The target is translation initiation factor IF-5A from Streptomyces, and the binder is a helical minibinder of 67 residues.

Target sequence: MSDVDLDFEPSAEASGSDTFPVRAGTLRRNGHVLMDGFPCRLTDVSISKSGQHGRTEVNLTGIDVFTGDRHEDMHPCAHDVEVPVVVHTEYVLAGIDDGYLSLLVGSSGETRDGVALPEGVLGRAIESDFAAGRDVRVAVTRAMGREAVTGHRAE

Starting binder: DEFDEIAKYAKESLTQMFEYAKENGKSLDLFINYFEKDLKLLIEDGMSEEKINELIEFRKKLMKELQ

Backbone model:
Amino acid sequence: MSDVDLDFEPSAEASGSDTFPVRAGTLRRNGHVLMDGFPCRLTDVSISKSGQHGRTEVNLTGIDVFTGDRHEDMHPCAHDVEVPVVVHTEYVLAGIDDGYLSLLVGSSGETRDGVALPEGVLGRAIESDFAAGRDVRVAVTRAMGREAVTGHRAE
Amino acid sequence: DEFDEIAKYAKESLTQMFEYAKENGKSLDLFINYFEKDLKLLIEDGMSEEKINELIEFRKKLMKELQ
């Protein structure tokens, strides 16, 4: 598991479900935050001042990293929010069997199983490219105790 | 400008993360990795090299204090 350095290196008990607190004012576009209990990638972050006290607030738009559902929120910049540990790993697709992917792990020729072929357009594109004999790589996202294919590329 | 406030909150968050790790017996490696990813995003957003170096020096100082 040498390639999962963002969610395992700091703690042995971390299993990909970790979150940690930050000040909301440090959040950035393309960063991550927990919104409505979901791990989201931030697509828009803006800072505004409100009122005569000069309180700075951050306005957030994010997309659930698994579902693509849109979330919006607003926090005072000094307020704590939770950031999920989100890990993206790319694997070479070795096979598709009964709705599950066989993925090459490292350079040894070993495979891991148990990752589902995604539903919808992404899953159909993966199947089509693989059946056409292309070299297919899939992006697997792990966060909040979940793991799923969230992208692919073919060469 | 906006990057002055962003740098302020980045320092506060790094301090908070290190205190959180100490209080909860967590390794600092996760938070160092988060900070490094945050720096990359700030560079992409156009934060000056001077401010980036200031944040890096702040992290080094904070880590030295936690030894």

The site includes a target strand running through F20, P21, V22 and R23, a short helix holding G25 and T26, and nearby loop residues such as R28, C77 and A78. Binder helices 1 and 2 lie against it. All structures and outcomes here are computed, so statements about binding describe predicted interface quality and rest on no experiment. Each mutant is made from, and compared with, the current lead, which is at first the starting binder.

## Mutant 1: K61→E

Binder K61, in helix 3, has no lasting contact with the target. What would you expect from K61→E?

Result: Expect roughly unchanged binding, so the current lead stays. The mutant's placement is uncertain, but a neutral outcome fits a position away from the interface.

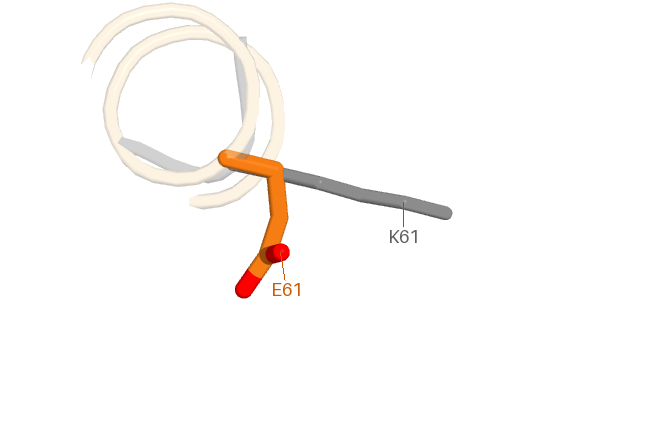
K61→E overlaid on the earlier pose, with the old side chain gray and the new one orange; target residues, otherwise blue, are too distant to appear. Dashes in these pictures mark polar contacts in a single prediction; the text follows the consensus of the predictions, so the two can differ.

## Mutant 2: Y9→S

Binder Y9, in helix 1, rests against target R23, G25, T26, C77 and A78. What does Y9→S do to affinity?

Result: It lowers predicted affinity, and no reliable binding pose emerges. Serine is probably too small to cover this patch.

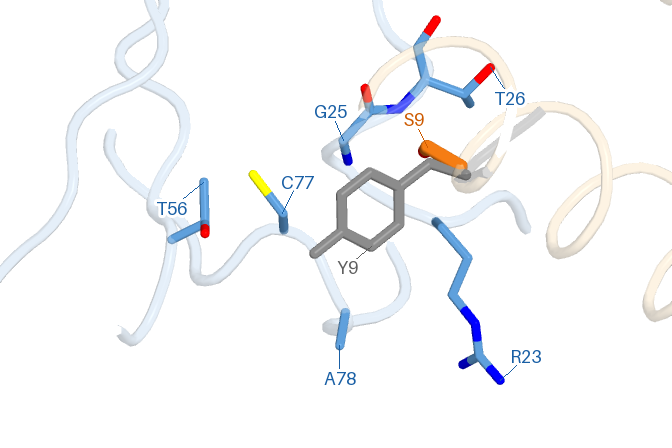
Y9→S overlaid on the earlier pose, by target R23, G25, T26, C77 and A78.

## Mutant 3: K37→A

Binder K37, in helix 2, only grazes target V86. Is binding impaired by K37→A?

Result: Yes, predicted binding is impaired, and the mutant cannot be placed with confidence. So faint a contact does not explain the loss.

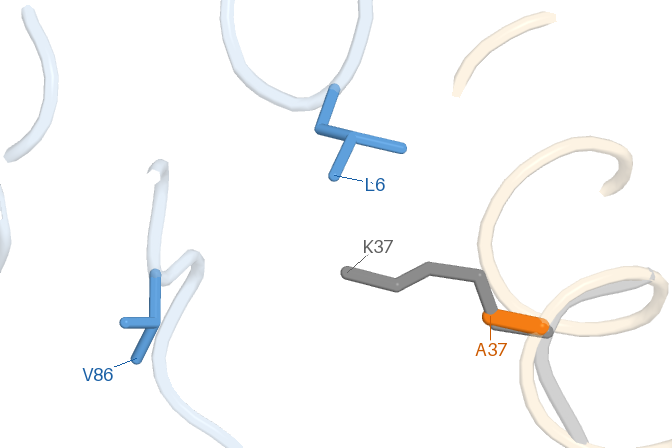
K37→A overlaid on the earlier pose, near target L6 and V86.

## Mutant 4: D38→R

Binder D38, in helix 2, brushes target T26 and R28. Does D38→R improve complementarity?

Result: No, predicted binding worsens, and the pose is uncertain. The new positive charge may repel target R28.

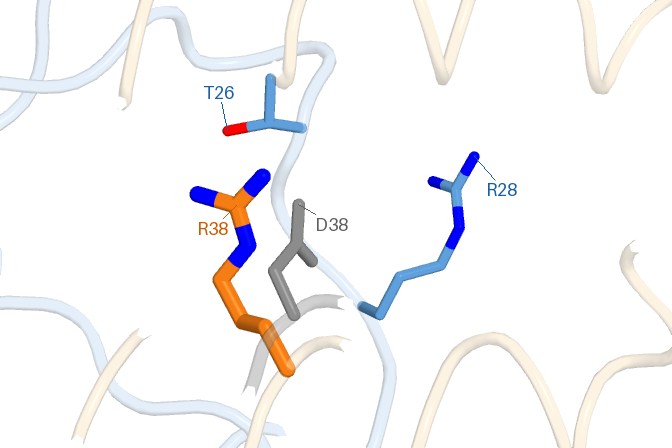
D38→R beside target T26 and R28.

## Mutant 5: Y9→L

Binder Y9 covers target R23, G25, T26, C77 and A78. What would you expect from Y9→L?

Result: Expect weaker binding, likely. No dependable pose is found. Hydrophobicity alone seems insufficient, perhaps because leucine lacks the ring's reach and flat face.

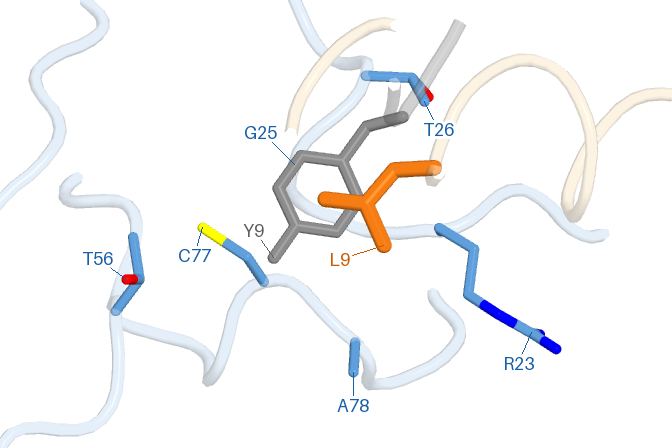
Y9→L among target R23, G25, T26, C77 and A78.

## Mutant 6: L42→F

Binder L42, in helix 2, leans on target R28. What does L42→F do to affinity?

Result: It leaves predicted affinity about the same and is not kept. Phenylalanine also lies against R28, so the extra bulk apparently adds little.

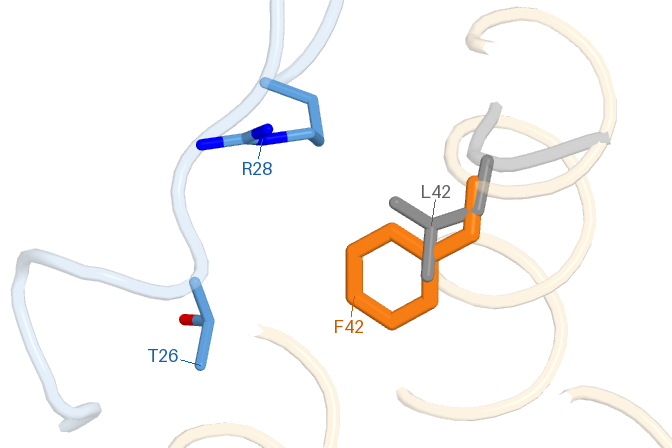
L42→F near target T26 and R28.

## Mutant 7: D38→E

Binder D38 sits at the fringe of target T26 and R28. Is binding impaired by D38→E?

Result: No, predicted binding is preserved, and the current lead stays. Glutamate makes the same light contacts. Unlike arginine it retains the negative charge, which probably suits R28.

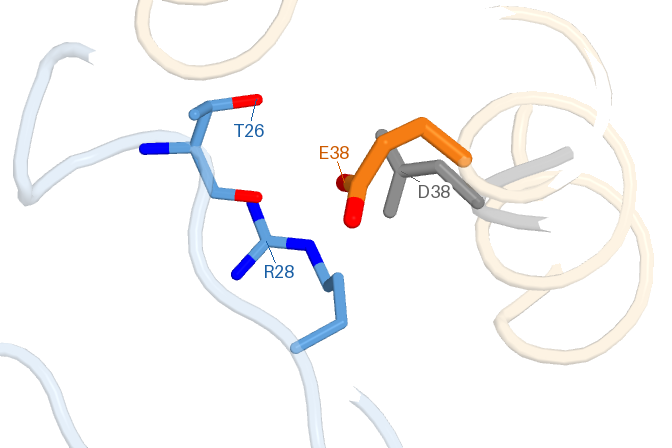
D38→E beside target T26 and R28.

## Mutant 8: K26→F

Binder K26, in the loop between helices 1 and 2, has no consistent target partner. Does K26→F improve complementarity?

Result: No, modelled binding worsens. The mutant has no trustworthy pose, and the contacts offer no explanation.

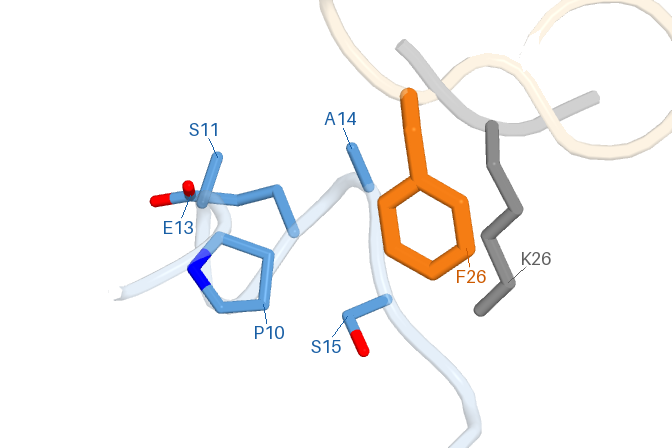
K26→F near target P10, S11, E13, A14 and S15.

## Mutant 9: L30→F

Binder L30, in helix 2, contacts target V85. What would you expect from L30→F?

Result: Expect much stronger binding. F30 lies against target D7, F8 and F20, and its ring probably suits those aromatic neighbours. Hydrogen bonds also appear along helix 1: the binder's Y9 backbone and S13 bond to target T26, and binder Q16 to the backbone of target R23. This mutant becomes the current lead.

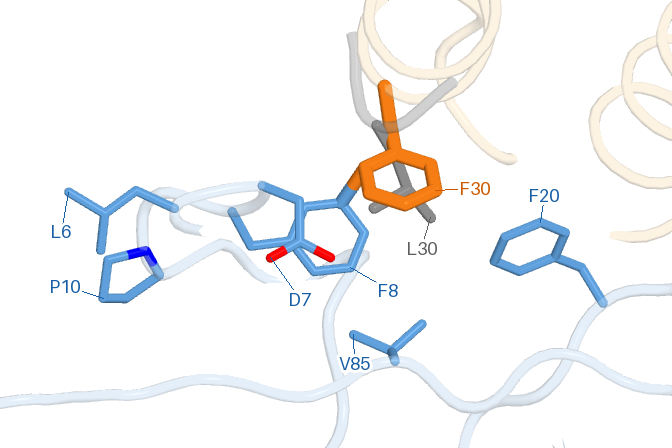
L30→F with target D7, F8, F20 and V85.

## Mutant 10: F30→K

Binder F30 now nestles against target D7, F8 and F20. What does F30→K do to affinity?

Result: It sharply lowers predicted affinity, leaving no reliable pose. Despite acidic target residues nearby, this position seems to need nonpolar packing, best supplied by the ring.

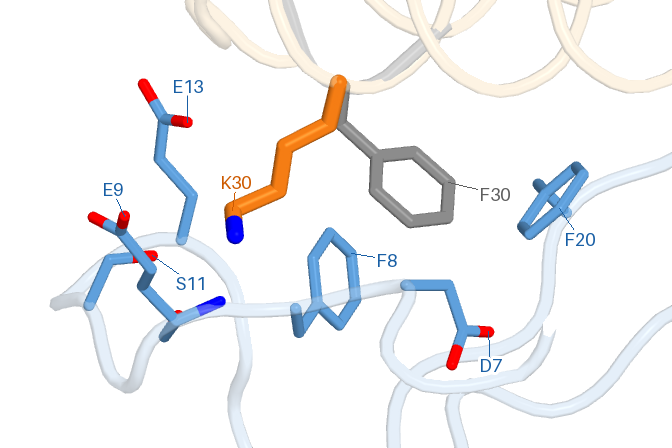
F30→K overlaid on the earlier pose, by target D7, F8, E9 and F20.

## Mutant 11: E65→K

Binder E65, in helix 3, makes no persistent target contact. Is binding impaired by E65→K?

Result: Yes, predicted binding is impaired. K65 also stays clear of the target, while binder K26 loses a contact it has with target E13 in the current lead. How this distant mutation acts is unclear.

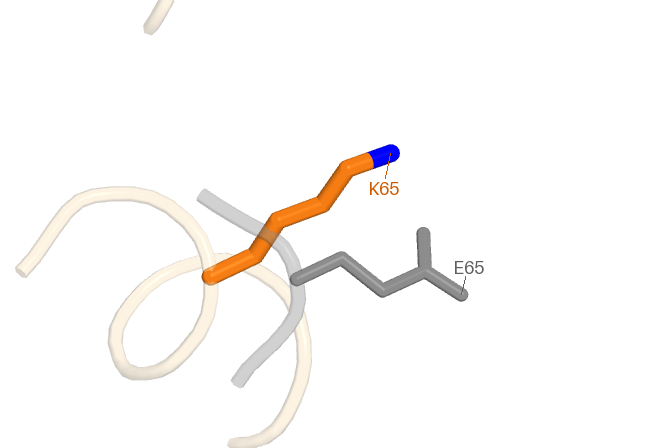
E65→K, with no target residue near enough to show.

## Mutant 12: Y9→Q

Binder Y9 lies on target R23, G25, C77 and A78, and its backbone hydrogen-bonds to T26. Does Y9→Q improve complementarity?

Result: No, predicted binding worsens greatly, and the placement becomes doubtful. Like serine and leucine, glutamine presumably cannot replace the broad aromatic surface.

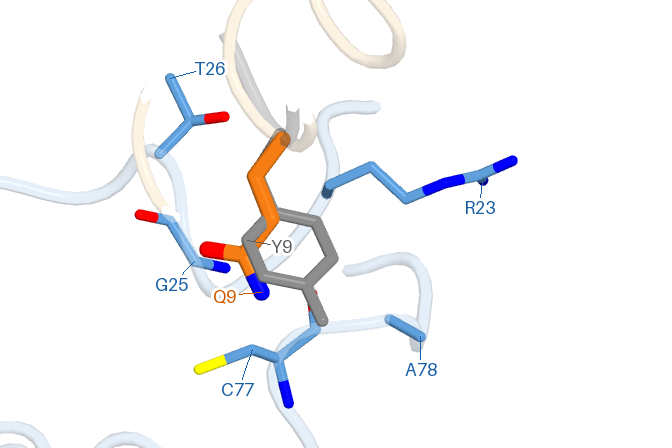
Y9→Q overlaid on the earlier pose, by target R23, G25, T26, C77 and A78.

## Mutant 13: S13→N

Binder S13, in helix 1, fits against target V22 and T26, hydrogen-bonding to T26 and the R23 backbone. What would you expect from S13→N?

Result: Expect much weaker binding. No convincing pose emerges. Asparagine can form hydrogen bonds too, but is probably too large for this space.

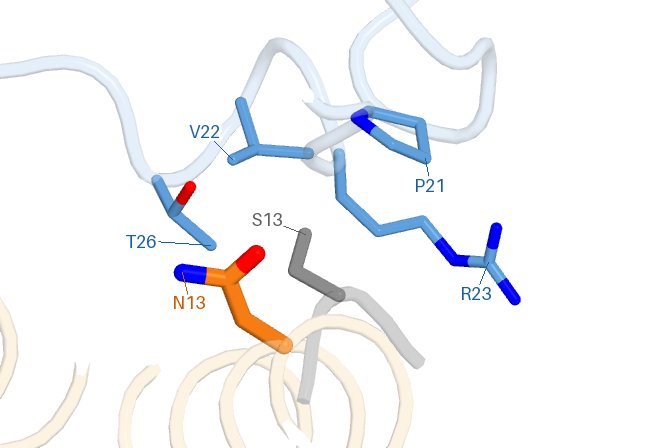
S13→N beside target P21, V22, R23 and T26.

## Mutant 14: E5→Y

Binder E5, in helix 1, hydrogen-bonds to target T56. What does E5→Y do to affinity?

Result: It greatly lowers predicted affinity. Tyrosine merely skims target G54 and T56. Binder Y9 and S13 lose their hydrogen bonds to target T26, and binder K26 leaves target E13. Losing the T56 bond while adding bulk may unsettle helix 1.

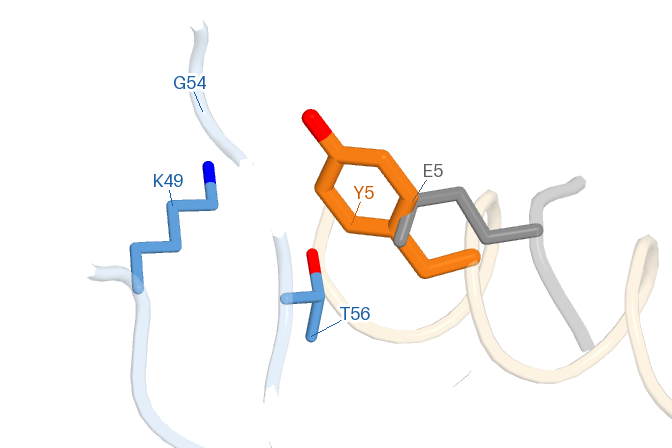
E5→Y near target K49, G54 and T56.

## Mutant 15: E5→Q

Binder E5 bonds to target T56, and glutamine is its uncharged counterpart. Is binding impaired by E5→Q?

Result: Yes, predicted binding is impaired, though less than with tyrosine. Q5 hardly reaches T56. The bond from binder Y9 to target T26 disappears, as does the contact of binder K26 with target E13. The carboxylate itself seems to matter, perhaps helped by nearby target K49.

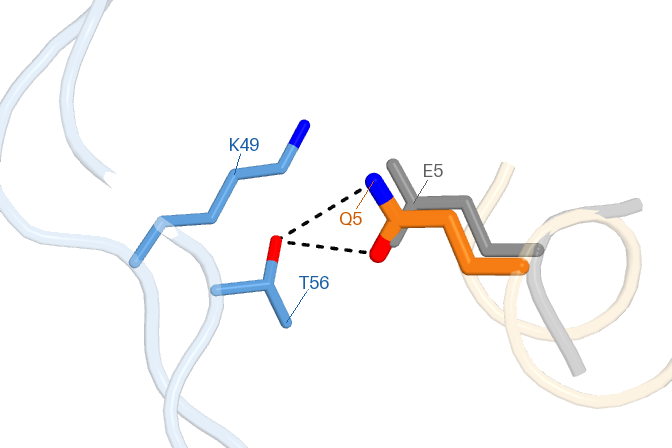
E5→Q near target K49 and T56.

## Mutant 16: Q16→L

Binder Q16, in helix 1, hydrogen-bonds to target D80 and R23, including the R23 backbone. Does Q16→L improve complementarity?

Result: Yes, predicted binding improves greatly. Leucine settles onto target P21, V22 and R23. Binder F30 gains contact with target E9, while binder K26 parts from target E13. Nonpolar packing on this strand appears to outweigh the lost hydrogen bonds. This mutant, which also carries L30→F, becomes the current lead.

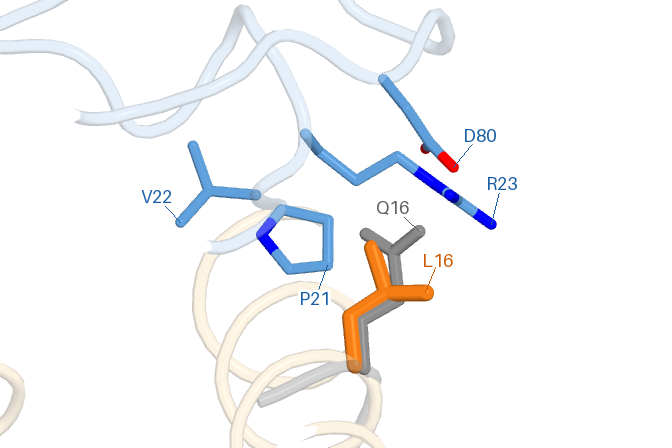
Q16→L with target P21, V22, R23 and D80.

## Mutant 17: D38→L

In the current lead, binder D38 forms a salt bridge with target R28. What would you expect from D38→L?

Result: Expect much weaker binding. The binder shifts, leaving L38 in faint contact with target V85, V86 and V87. Binder K26 loses a salt bridge to target D18, and binder F30 and L41 come away from target E9 and R28, respectively. Together with the arginine and glutamate mutants, this suggests that an acid here helps position helix 2.

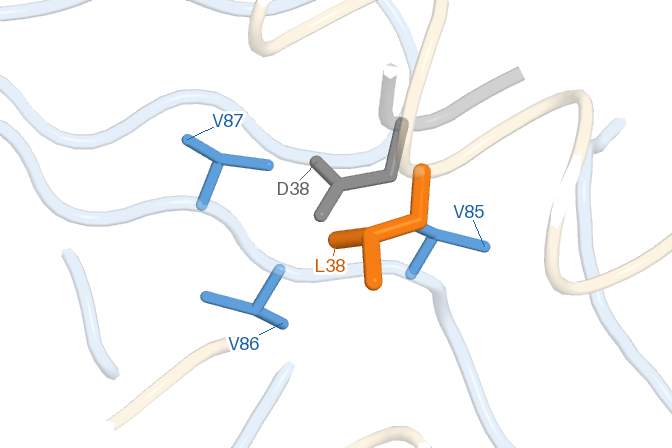
D38→L with the old binder overlaid on the new pose, near target V85, V86 and V87.

## Mutant 18: E2→I

Binder E2, at the start of helix 1, has no stable target contact. What does E2→I do to affinity?

Result: It leaves predicted affinity essentially unchanged and is not kept. Isoleucine grazes target I47, and binder E5 gains a salt bridge to target K49, but these peripheral contacts apparently bring little net benefit.

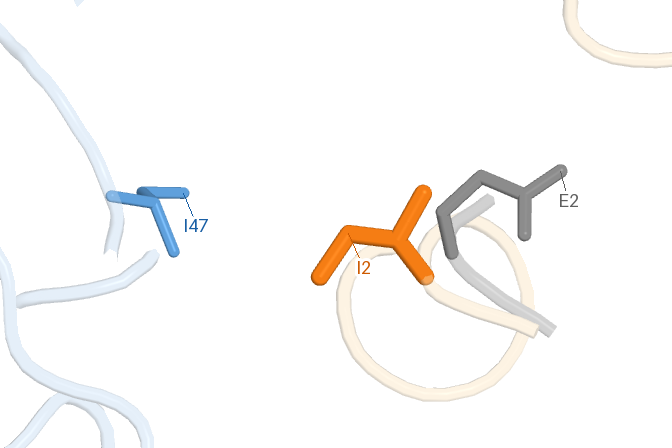
E2→I near target I47.

## Mutant 19: S13→F

Binder S13 still tucks against target V22 and T26, bonding to T26 and the R23 backbone. Is binding impaired by S13→F?

Result: Yes, predicted binding is severely impaired, with no dependable pose. The ring cannot make serine's hydrogen bonds and, like asparagine, probably crowds the target.

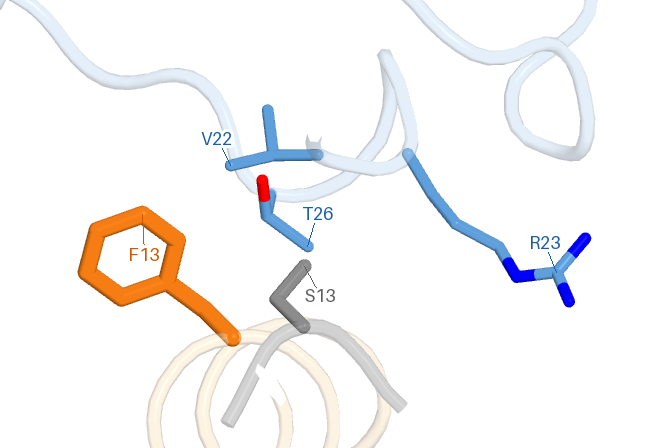
S13→F beside target V22, R23 and T26.

## The final design

The best design is mutant 16, carrying L30→F and Q16→L. It is predicted to bind far better than the starting binder, and its interface is modelled with confidence.

Final binder: DEFDEIAKYAKESLTLMFEYAKENGKSLDFFINYFEKDLKLLIEDGMSEEKINELIEFRKKLMKELQ

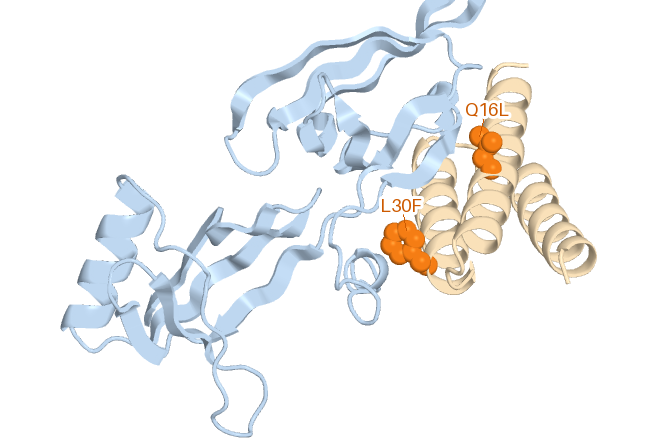
The final complex, with the target pale blue, the binder pale orange, and the side chains from Q16→L and L30→F as orange spheres.

## What this target wants

The predictions favor nonpolar cover for the target strand from F20 to R23. The gains come from binder F30, which ends up against target F20 and E9, and binder L16, against target P21, V22 and R23. Binder M17, Y20, F31 and Y34 also gather around target F20, and binder E12 pairs with target R23, though no mutant tests these positions.

On binder helix 1, the predictions favor tyrosine's broad ring at position 9, a small hydrogen-bonding serine at 13, and glutamate at 5 facing target T56. On helix 2, they favor an acid at 38 opposite target R28.

They argue against larger side chains at binder position 13, smaller nonaromatic ones at 9, lysine at 30, and removing the negative charge at 5 or 38. K26→F, K37→A and E65→K also weaken predicted binding, for unclear reasons, while the mutations tried at 2, 42 and 61 make little difference.